The target is a BON domain-containing protein from Actinomycetota.

Target sequence: MTDAPGPYREESLRQALATDPRVMEQELDVSIAGDRVVISGTVPTEDRRAAVTEVARERFPDLQVDNRTIVPTLPASGGEERVT

Starting minibinder: SIEILFFNFEITLAQFRRDPNSEDNIRYLYWLYRKFKRIIRGGGGSGGISFSSLSPRERRRLIRYYRRLIRLIARNSRRFRRALARQ

The two are predicted to dock like this:
Amino acid sequence: MTDAPGPYREESLRQALATDPRVMEQELDVSIAGDRVVISGTVPTEDRRAAVTEVARERFPDLQVDNRTIVPTLPASGGEERVT
Amino acid sequence: SIEILFFNFEITLAQFRRDPNSEDNIRYLYWLYRKFKRIIRGGGGSGGISFSSLSPRERRRLIRYYRRLIRLIARNSRRFRRALARQ
């Protein structure tokens, strides 16, 4: 493991969030500075939002996780366009 | 990457099949449908993926998966309507 600390660890966590079945989201922003990791973006459910924190803590148990992701309201379909 | 999105689709399909009444599985499947739709319709897509950036093989697979999602949502329309109404 080559220590390019912040950028390497950020990318590593992004990859874990993208592929872990509890999350599976590629568009999250990850920022690691000092003893803190900040994660932002959107996830589709509260369960997956909680999983973001779990994955981050498993990956970097010594960092404080600041989970700033939000759960937006999903619009019914794009198919609402056809309900008229 | 598009390959990760395809992998996530297969995992999501398996999760839904194991528990089709899970609101988390239903909402994530719908979330994924919207990502594919955005890529195909040119809305910026997921993670900077655009339809024009994909190989012909990748485009065909994306459209195939998108159509499978449409059919799956249609076959389970009550589940999806209920889950989305509870937002």
């Amino acid at each position: 493991m080559t220590d390019a600390p912040g950028p390497y660890r950020e990318e590593s966590l992004r990859q874990a969030l993208a592929t872990d079945p509890r999350v599976m989201e590629q568009e999250l922003d990850v920022s690691i500075a000092g003893d803190r990791v900040v994660i932002s973006g959107t996830v589709p459910t509260e369960d997956r939002r909680a999983a973001v924190t779990e994955v981050a803590r498993e990956r970097f148990p010594d960092l404080q996780v600041d989970n700033r992701t939000i759960v937006p309201t999903l619009p019914a379909s794009g198919g609402e366009e056809r309900v008229t | 990457s598009i390959e990760i999105l395809f992998f996530n689709f297969e995992i999501t399909l398996a999760q839904f099949r194991r528990d089709p009444n899970s609101e988390d599985n239903i909402r994530y499947l719908y979330w994924l449908y919207r990502k594919f739709k955005r890529i195909i319709r040119g809305g910026g897509g997921s993670g900077g993926i655009s339809f024009s950036s994909l190989s012909p093989r990748e485009r065909r697979r994306l459209i195939r998966y998108y159509r499978r999602l449409i059919r799956l949502i249609a076959r389970n329309s009550r589940r999806f309507r209920r889950a989305l109404a509870r937002q």

Every structure and outcome here is computed, and none has been measured.

## Mutant 1

We begin with Asn8Leu+Gln15Leu+Arg38His. In the binder's first helix, Asn8 and Gln15 hydrogen-bond to the backbone of target Ala18 and Pro21, respectively, while Arg38 in the second grazes target Glu27. The mutant is expected to be a far weaker binder than the start, our incumbent. No reliable pose emerges, perhaps because leucine side chains cannot make those bonds.

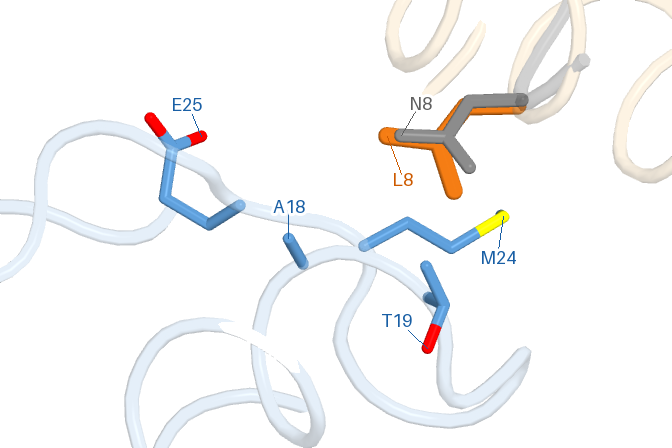
Asn8Leu overlaid on the earlier pose, with the old side chain gray, the new one orange, and target Ala18, Thr19, Met24 and Glu25 blue. Here and below, any dashes link polar atoms that lie close in one sampled model; the text follows the consensus of the predictions, so the two can differ.

## Mutant 2

Next comes Ile4Ala+Asp24Thr+Lys35His. Binder Ile4 rests against target Ala18 and Gln26, Asp24 forms a salt bridge with target Arg48, and Lys35 pairs with target Glu25 and Glu27. We expect a much weaker binder. It cannot be placed with confidence, plausibly because nonpolar packing and charge pairing are removed together.

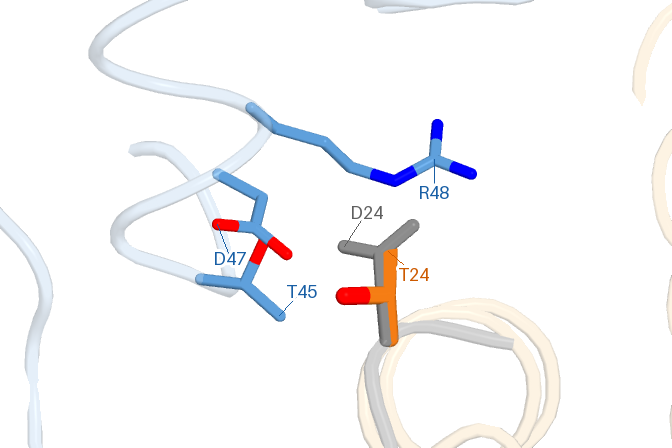
Asp24Thr overlaid on the earlier pose, beside target Thr45, Asp47 and Arg48.

## Mutant 3

Lys35Asp alone changes the lysine that bridges target Glu25 and Glu27. This too is expected to be a far weaker binder, with no dependable pose. The likely reason is that a negative charge now faces two others, turning attraction into repulsion.

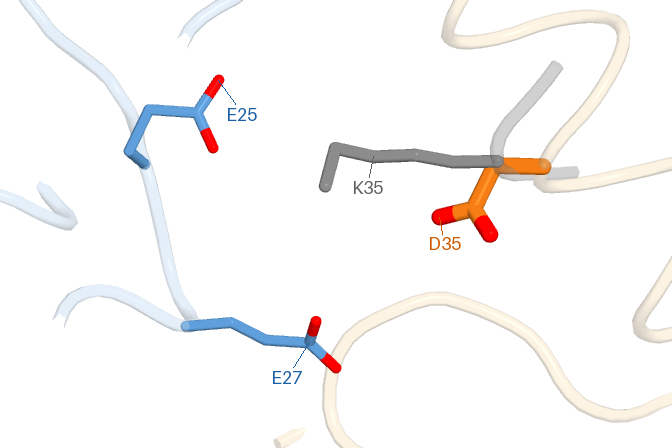
Lys35Asp with target Glu25 and Glu27.

## Mutant 4

Tyr30Phe removes a hydroxyl from the second helix, where the tyrosine lies against target Leu74 and Pro75 and bonds to the backbone of Pro75 and Ser77. Predicted binding is about the same, and the incumbent stays. Phenylalanine only brushes target Leu74 and Pro75, so those hydrogen bonds seem dispensable.

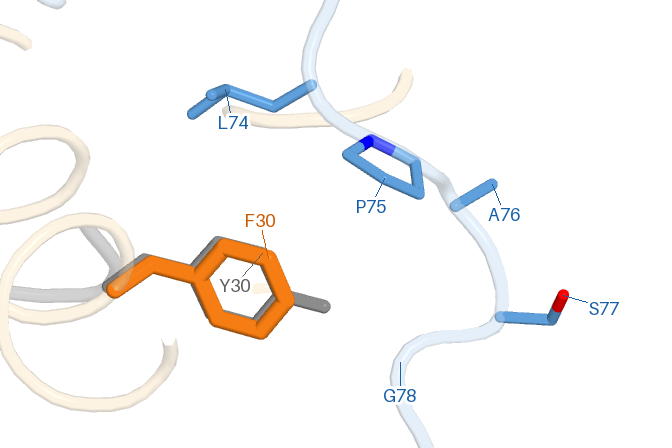
Tyr30Phe along target Leu74 through Gly78.

## Mutant 5

Now consider Asn8Gln+Ile11Glu+Gly45Ala. Binder Asn8 and Ile11 both touch target Met24, and loop residue Gly45 skims target Glu27. The expectation is a weaker binder. Gln8 bonds to target Met24 and Glu25 instead of Ala18, Glu11 meets target Pro21 and Met24, and binder Lys35 loses its bridge to Glu27. That loss, or a charge against nonpolar residues, may be responsible.

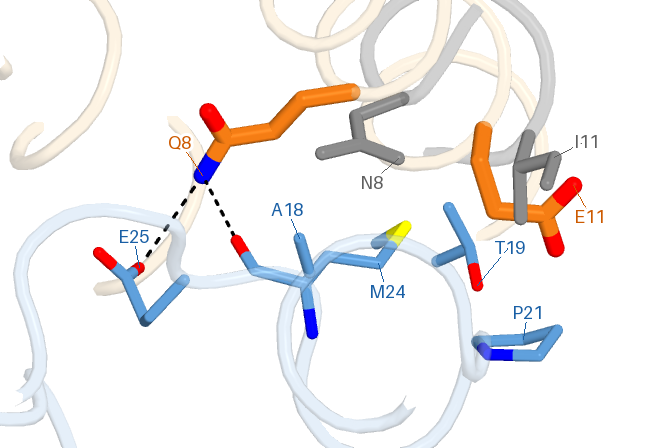
Asn8Gln+Ile11Glu near target Ala18, Pro21, Met24 and Glu25.

## Mutant 6

Ile70Ala trims a third-helix residue that has no lasting contact with the target. This mutant is expected to be a stronger binder and becomes the incumbent. Alanine makes no lasting contact either, so the interface doesn't explain the gain.

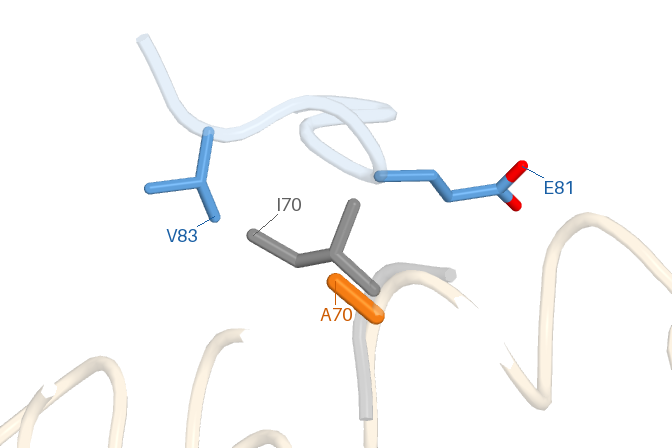
Ile70Ala with target Glu81 and Val83.

## Mutant 7

On that background comes Phe7Arg+Thr12Ser+Arg34His. Binder Phe7 and Thr12 lightly touch target Thr19 and Met24, respectively, and Arg34 leans on target Pro75. We expect a stronger binder, and all three substitutions carry forward. Arg7 packs against target Thr19 and bonds to its backbone, while Ser12 and His34 keep the old contacts. The new bond may help, though nothing here isolates it.

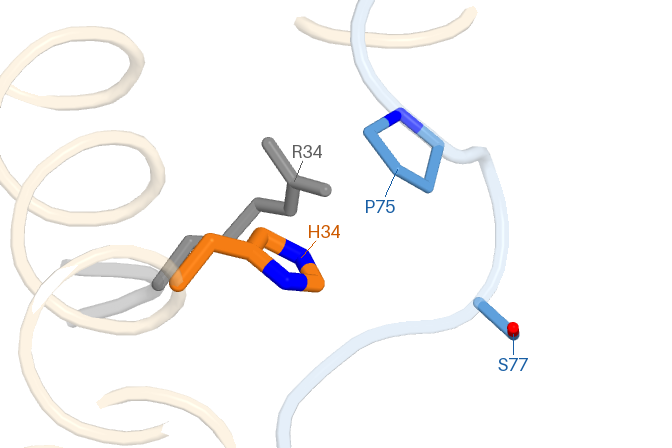
Arg34His beside target Pro75 and Ser77.

## Mutant 8

Take Ser12Leu+Tyr28Trp+Gly47Lys. Binder Ser12 grazes target Met24, Tyr28 bonds to that methionine's backbone, and the backbone of loop residue Gly47 bonds to target Glu27. A far weaker binder is predicted. Trp28 packs against target Val23, Met24, Pro44 and Arg48, but both bonds disappear, as does the one from binder Gln15 to target Pro21. The bulkier ring may fit poorly where tyrosine's hydroxyl reached the backbone.

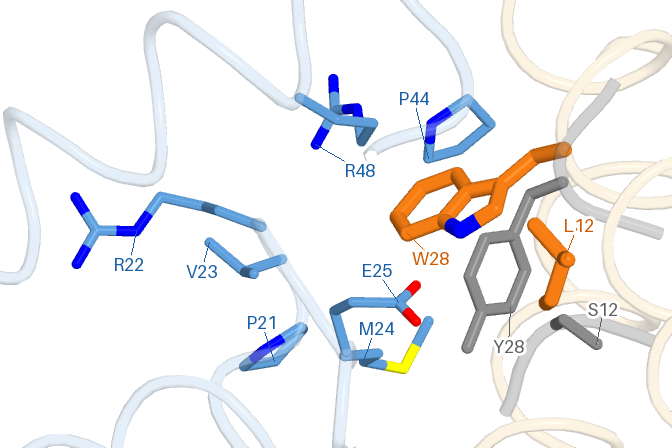
Tyr28Trp+Ser12Leu among target Val23, Met24, Pro44 and Arg48.

## Mutant 9

Tyr33Phe+Arg41His+Ala70Gln alters second- and third-helix residues that have no steady hold on the target. The mutant is expected to bind about as well as the incumbent, which stays. Only Gln70 reaches the target, just brushing its Val83, which suggests these positions are peripheral.

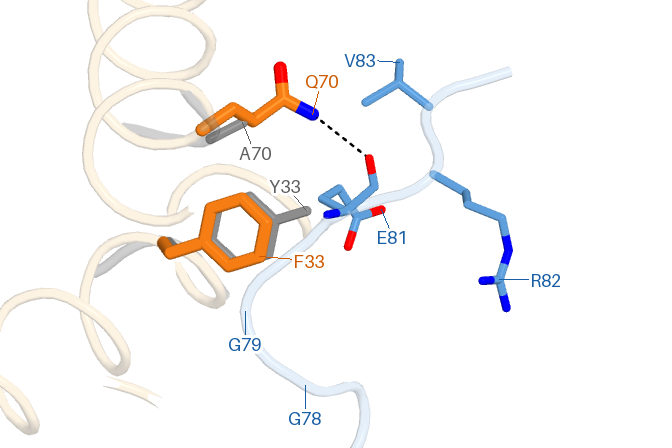
Tyr33Phe+Ala70Gln with target Gly78, Glu81 and Val83.

## Mutant 10

In Tyr28Leu+Lys37Glu+Gly47Asp, we revisit the binder residues bonded to target Met24 and Glu27, along with Lys37, which has no stable partner. This is expected to be a weaker binder. Leu28 packs against target Pro44, Thr45 and Arg48 but lets go of Met24. Binder Asp47 keeps the backbone bond, yet brings negative charge close to target Glu27. Either change could account for the decline.

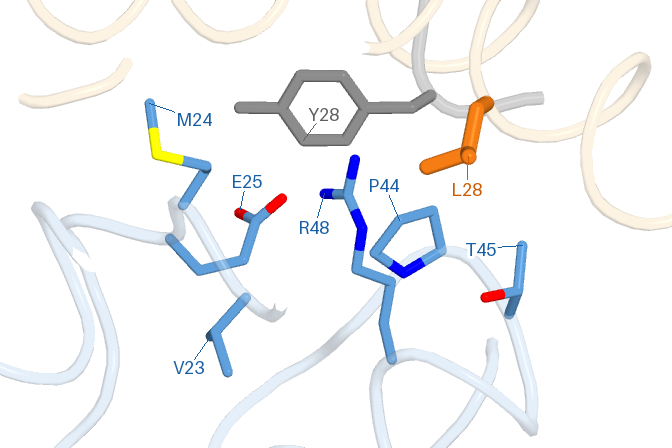
Tyr28Leu with target Met24, Pro44, Thr45 and Arg48.

## Mutant 11

Next is Trp31Ser+Gly47Ser+Leu84Phe. Binder Trp31 bonds to target Glu25 and nestles against Thr42, Val43, Pro44, Pro72 and Leu74. Binder Gly47 holds target Glu27, and third-helix Leu84 touches target Leu74. We expect a much weaker binder. The pose shifts, and Ser31 retains only target Pro44. Losing the broad indole ring is the likeliest cause, although it isn't tested alone.

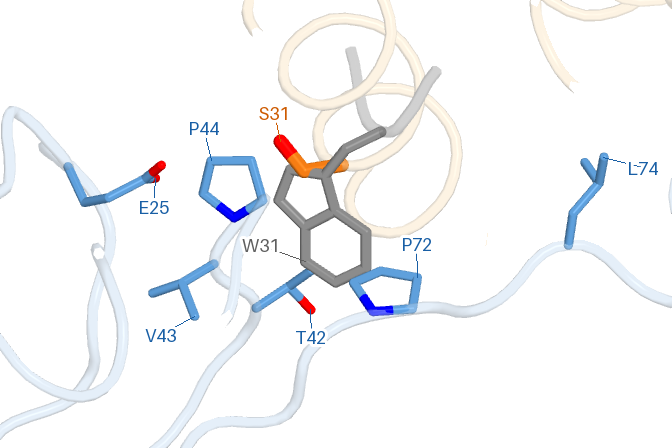
Trp31Ser amid target Glu25, Thr42, Pro44, Pro72 and Leu74.

## Mutant 12

Lys37Arg exchanges positive side chains at a second-helix position with no steady target contact. Expected binding is essentially unchanged, so the lysine stays. Arginine gains a salt bridge with target Glu81, but the pair may be too exposed to water to add much.

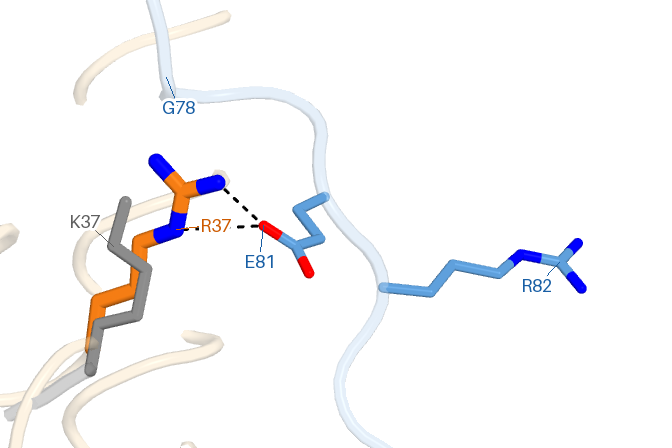
Lys37Arg near target Gly78, Glu81 and Arg82.

## Mutant 13

Now we have Arg7His+Arg27Ile+Lys37Pro. Binder Arg7 and Arg27 bond to the backbone of target Thr19 and Pro44, respectively, while Lys37 is unpaired. The prediction is a comparable binder, and the incumbent holds. His7 and Pro37 make no lasting contact, and Ile27 rests on target Pro44 and Thr45. Neither arginine's bond looks essential, which cautions us against crediting Arg7 for the earlier gain.

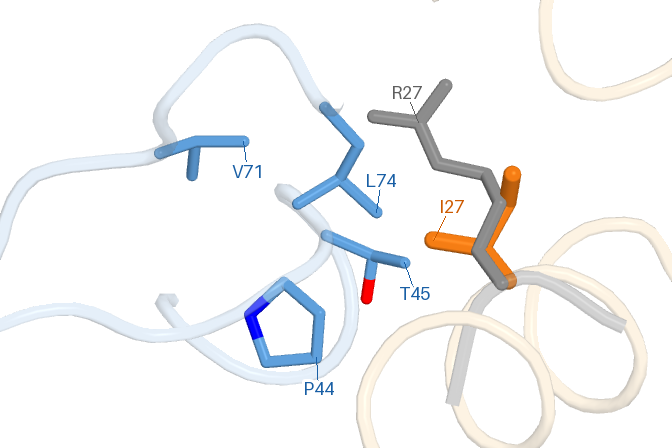
Arg27Ile with target Pro44, Thr45, Val71 and Leu74.

## Mutant 14

Consider Leu5Ala+Asn8Asp+Tyr33His. Binder Leu5 skims target Gln26, Asn8 engages target Ala18 and Met24, and Tyr33 has no regular partner. This is expected to be a far weaker binder. It adopts a different pose, with Ala5 and Asp8 disengaged and His33 bonded to target Glu25. Aspartate lacks asparagine's hydrogen-bond donor, which may release the first helix.

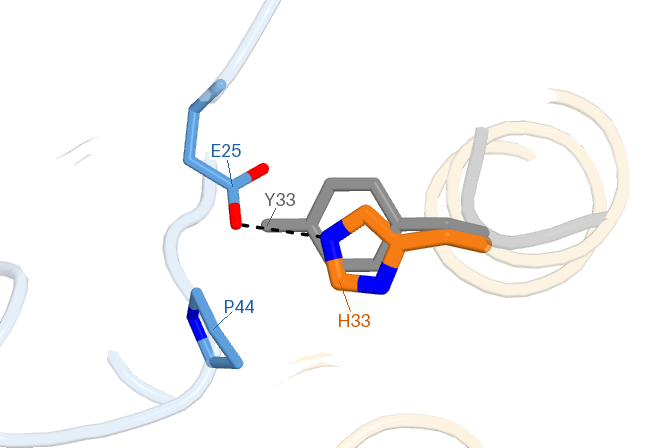
Tyr33His near target Glu25 and Pro44, with the old binder overlaid on the new pose.

## Mutant 15

Gly47Ala adds a methyl group where the binder's loop bonds to target Glu27. We expect neither a stronger nor a weaker binder, and the incumbent remains. Alanine keeps the backbone bond and touches target Gln26 and Glu27, so there appears to be room for it.

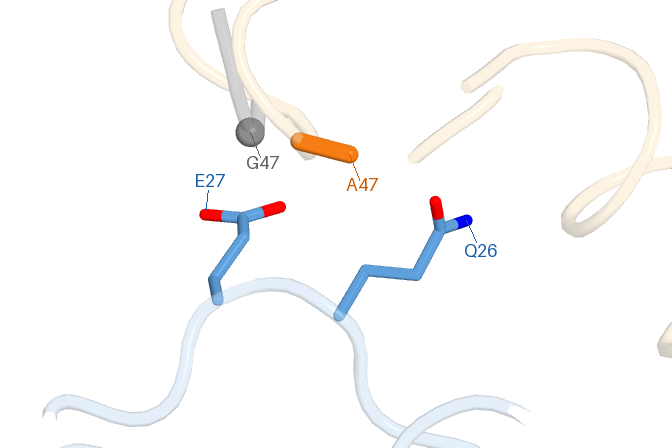
Gly47Ala beside target Gln26 and Glu27.

## Mutant 16

Gln15Tyr+Tyr30Phe+Lys35Asn changes the binder's links to target Pro21, to Pro75 and Ser77, and to Glu25 and Glu27, respectively. A much weaker binder is expected. Tyr15 and Phe30 still pack but lose their hydrogen bonds, and Asn35 has no steady contact. Since Tyr30Phe alone mattered little earlier, suspicion falls on the other two, especially the loss of lysine's charge.

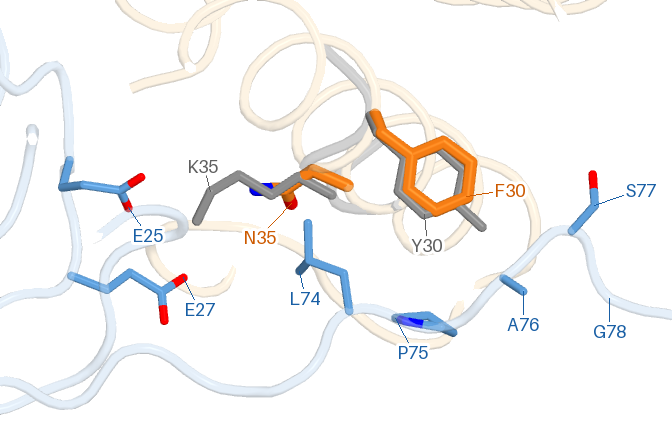
Tyr30Phe+Lys35Asn with target Glu25, Glu27, Leu74, Pro75 and Ser77.

## Mutant 17

Gly47Lys now appears by itself, replacing the glycine bonded to target Glu27. Predicted binding stays about level, and the substitution isn't kept. Lysine trades that bond for a salt bridge with target Asp29, perhaps an even exchange. This points toward Tyr28Trp or Ser12Leu as the trouble in mutant 8.

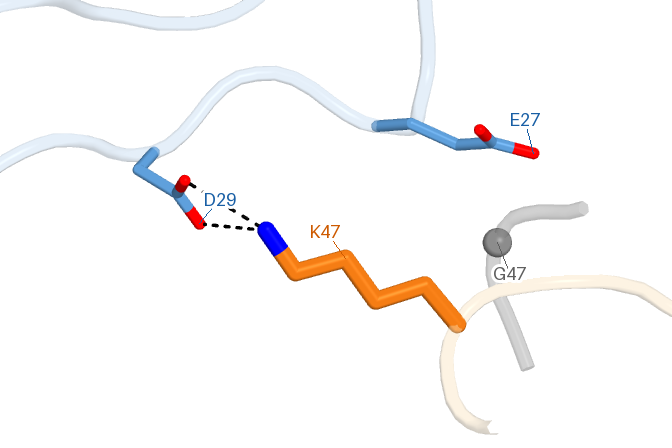
Gly47Lys with target Glu27 and Asp29.

## Mutant 18

Here is Arg27Leu+His34Leu+Gly47Ala. Binder Arg27 contacts target Pro44, Thr45 and Leu74, His34 sits on target Pro75, and Gly47 bonds to target Glu27. The mutant is expected to be a stronger binder and takes over as incumbent. Leu27 packs against target Thr45, Leu34 against target Pro75, and Ala47 preserves the backbone bond. Gly47Ala alone was neutral, so the leucines probably contribute, perhaps by suiting nonpolar surfaces and favoring a helix.

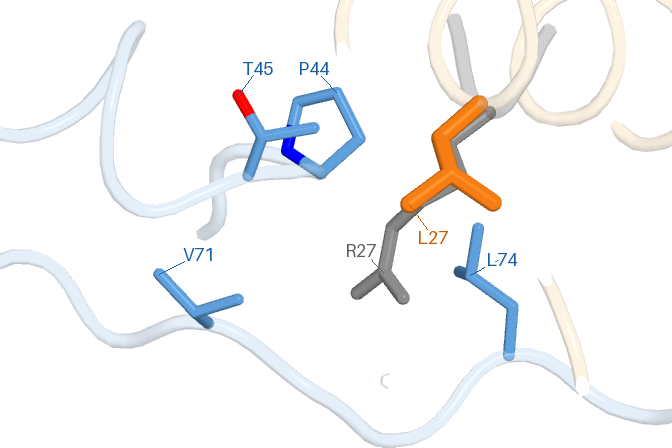
Arg27Leu near target Pro44, Thr45, Val71 and Leu74.

## Mutant 19

Leu84Tyr enlarges a third-helix residue that now only grazes target Leu74 and Ala76. We expect a binder of similar strength, so leucine stays. Tyrosine bonds to the backbone of both, but binder Lys37 loses its bond to target Gly78, possibly offsetting the gain.

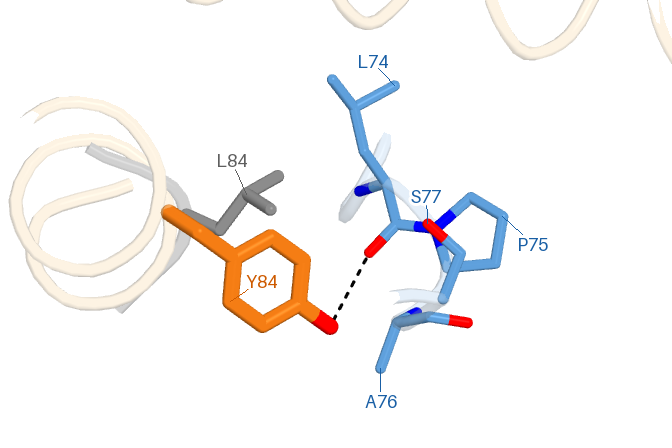
Leu84Tyr along target Leu74 through Ser77.

## What the predictions favor

The best design overall is mutant 18, carrying Phe7Arg+Thr12Ser+Arg27Leu+Arg34Leu+Gly47Ala+Ile70Ala. Its interface is confidently modelled, and it is expected to be a far stronger binder than the start.

Final sequence: SIEILFRNFEISLAQFRRDPNSEDNILYLYWLYLKFKRIIRGGGGSAGISFSSLSPRERRRLIRYYRRLARLIARNSRRFRRALARQ

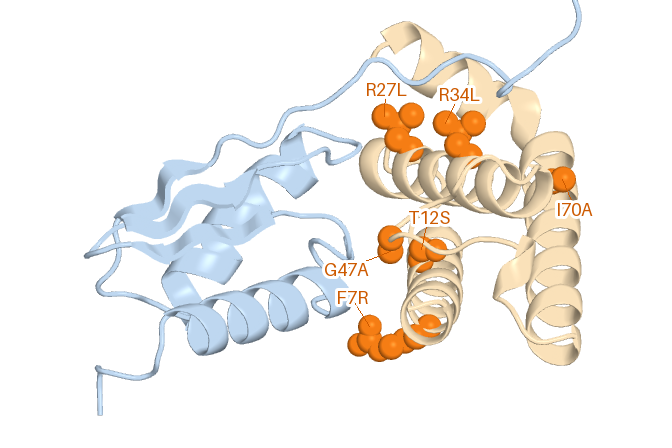
The final complex, with the target pale blue, the binder pale orange and side chains that differ from the start as orange spheres.

Most clearly, the predictions favor a positive side chain at binder position 35, facing target Glu25 and Glu27. Combined substitutions also support keeping the binder's broad Trp31 ring against target Pro44 and Leu74, and hydrogen-bond donors aimed at the target's backbone: Tyr28 to Met24, Asn8 to Ala18 and Gln15 to Pro21. More tentatively, they favor nonpolar Ile4 and Ile11 on the binder, and its acidic Asp24 opposite target Arg48.

Around that core, leucines suit binder positions 27 and 34, and alanine suits 70, while 7, 30, 37, 47 and 84 tolerate some change. Extra polar contacts at the edges bring little predicted benefit. What the predictions warn against is an acid at position 35 and, less directly, shrinking Trp31 or replacing the donors at 8, 15 and 28.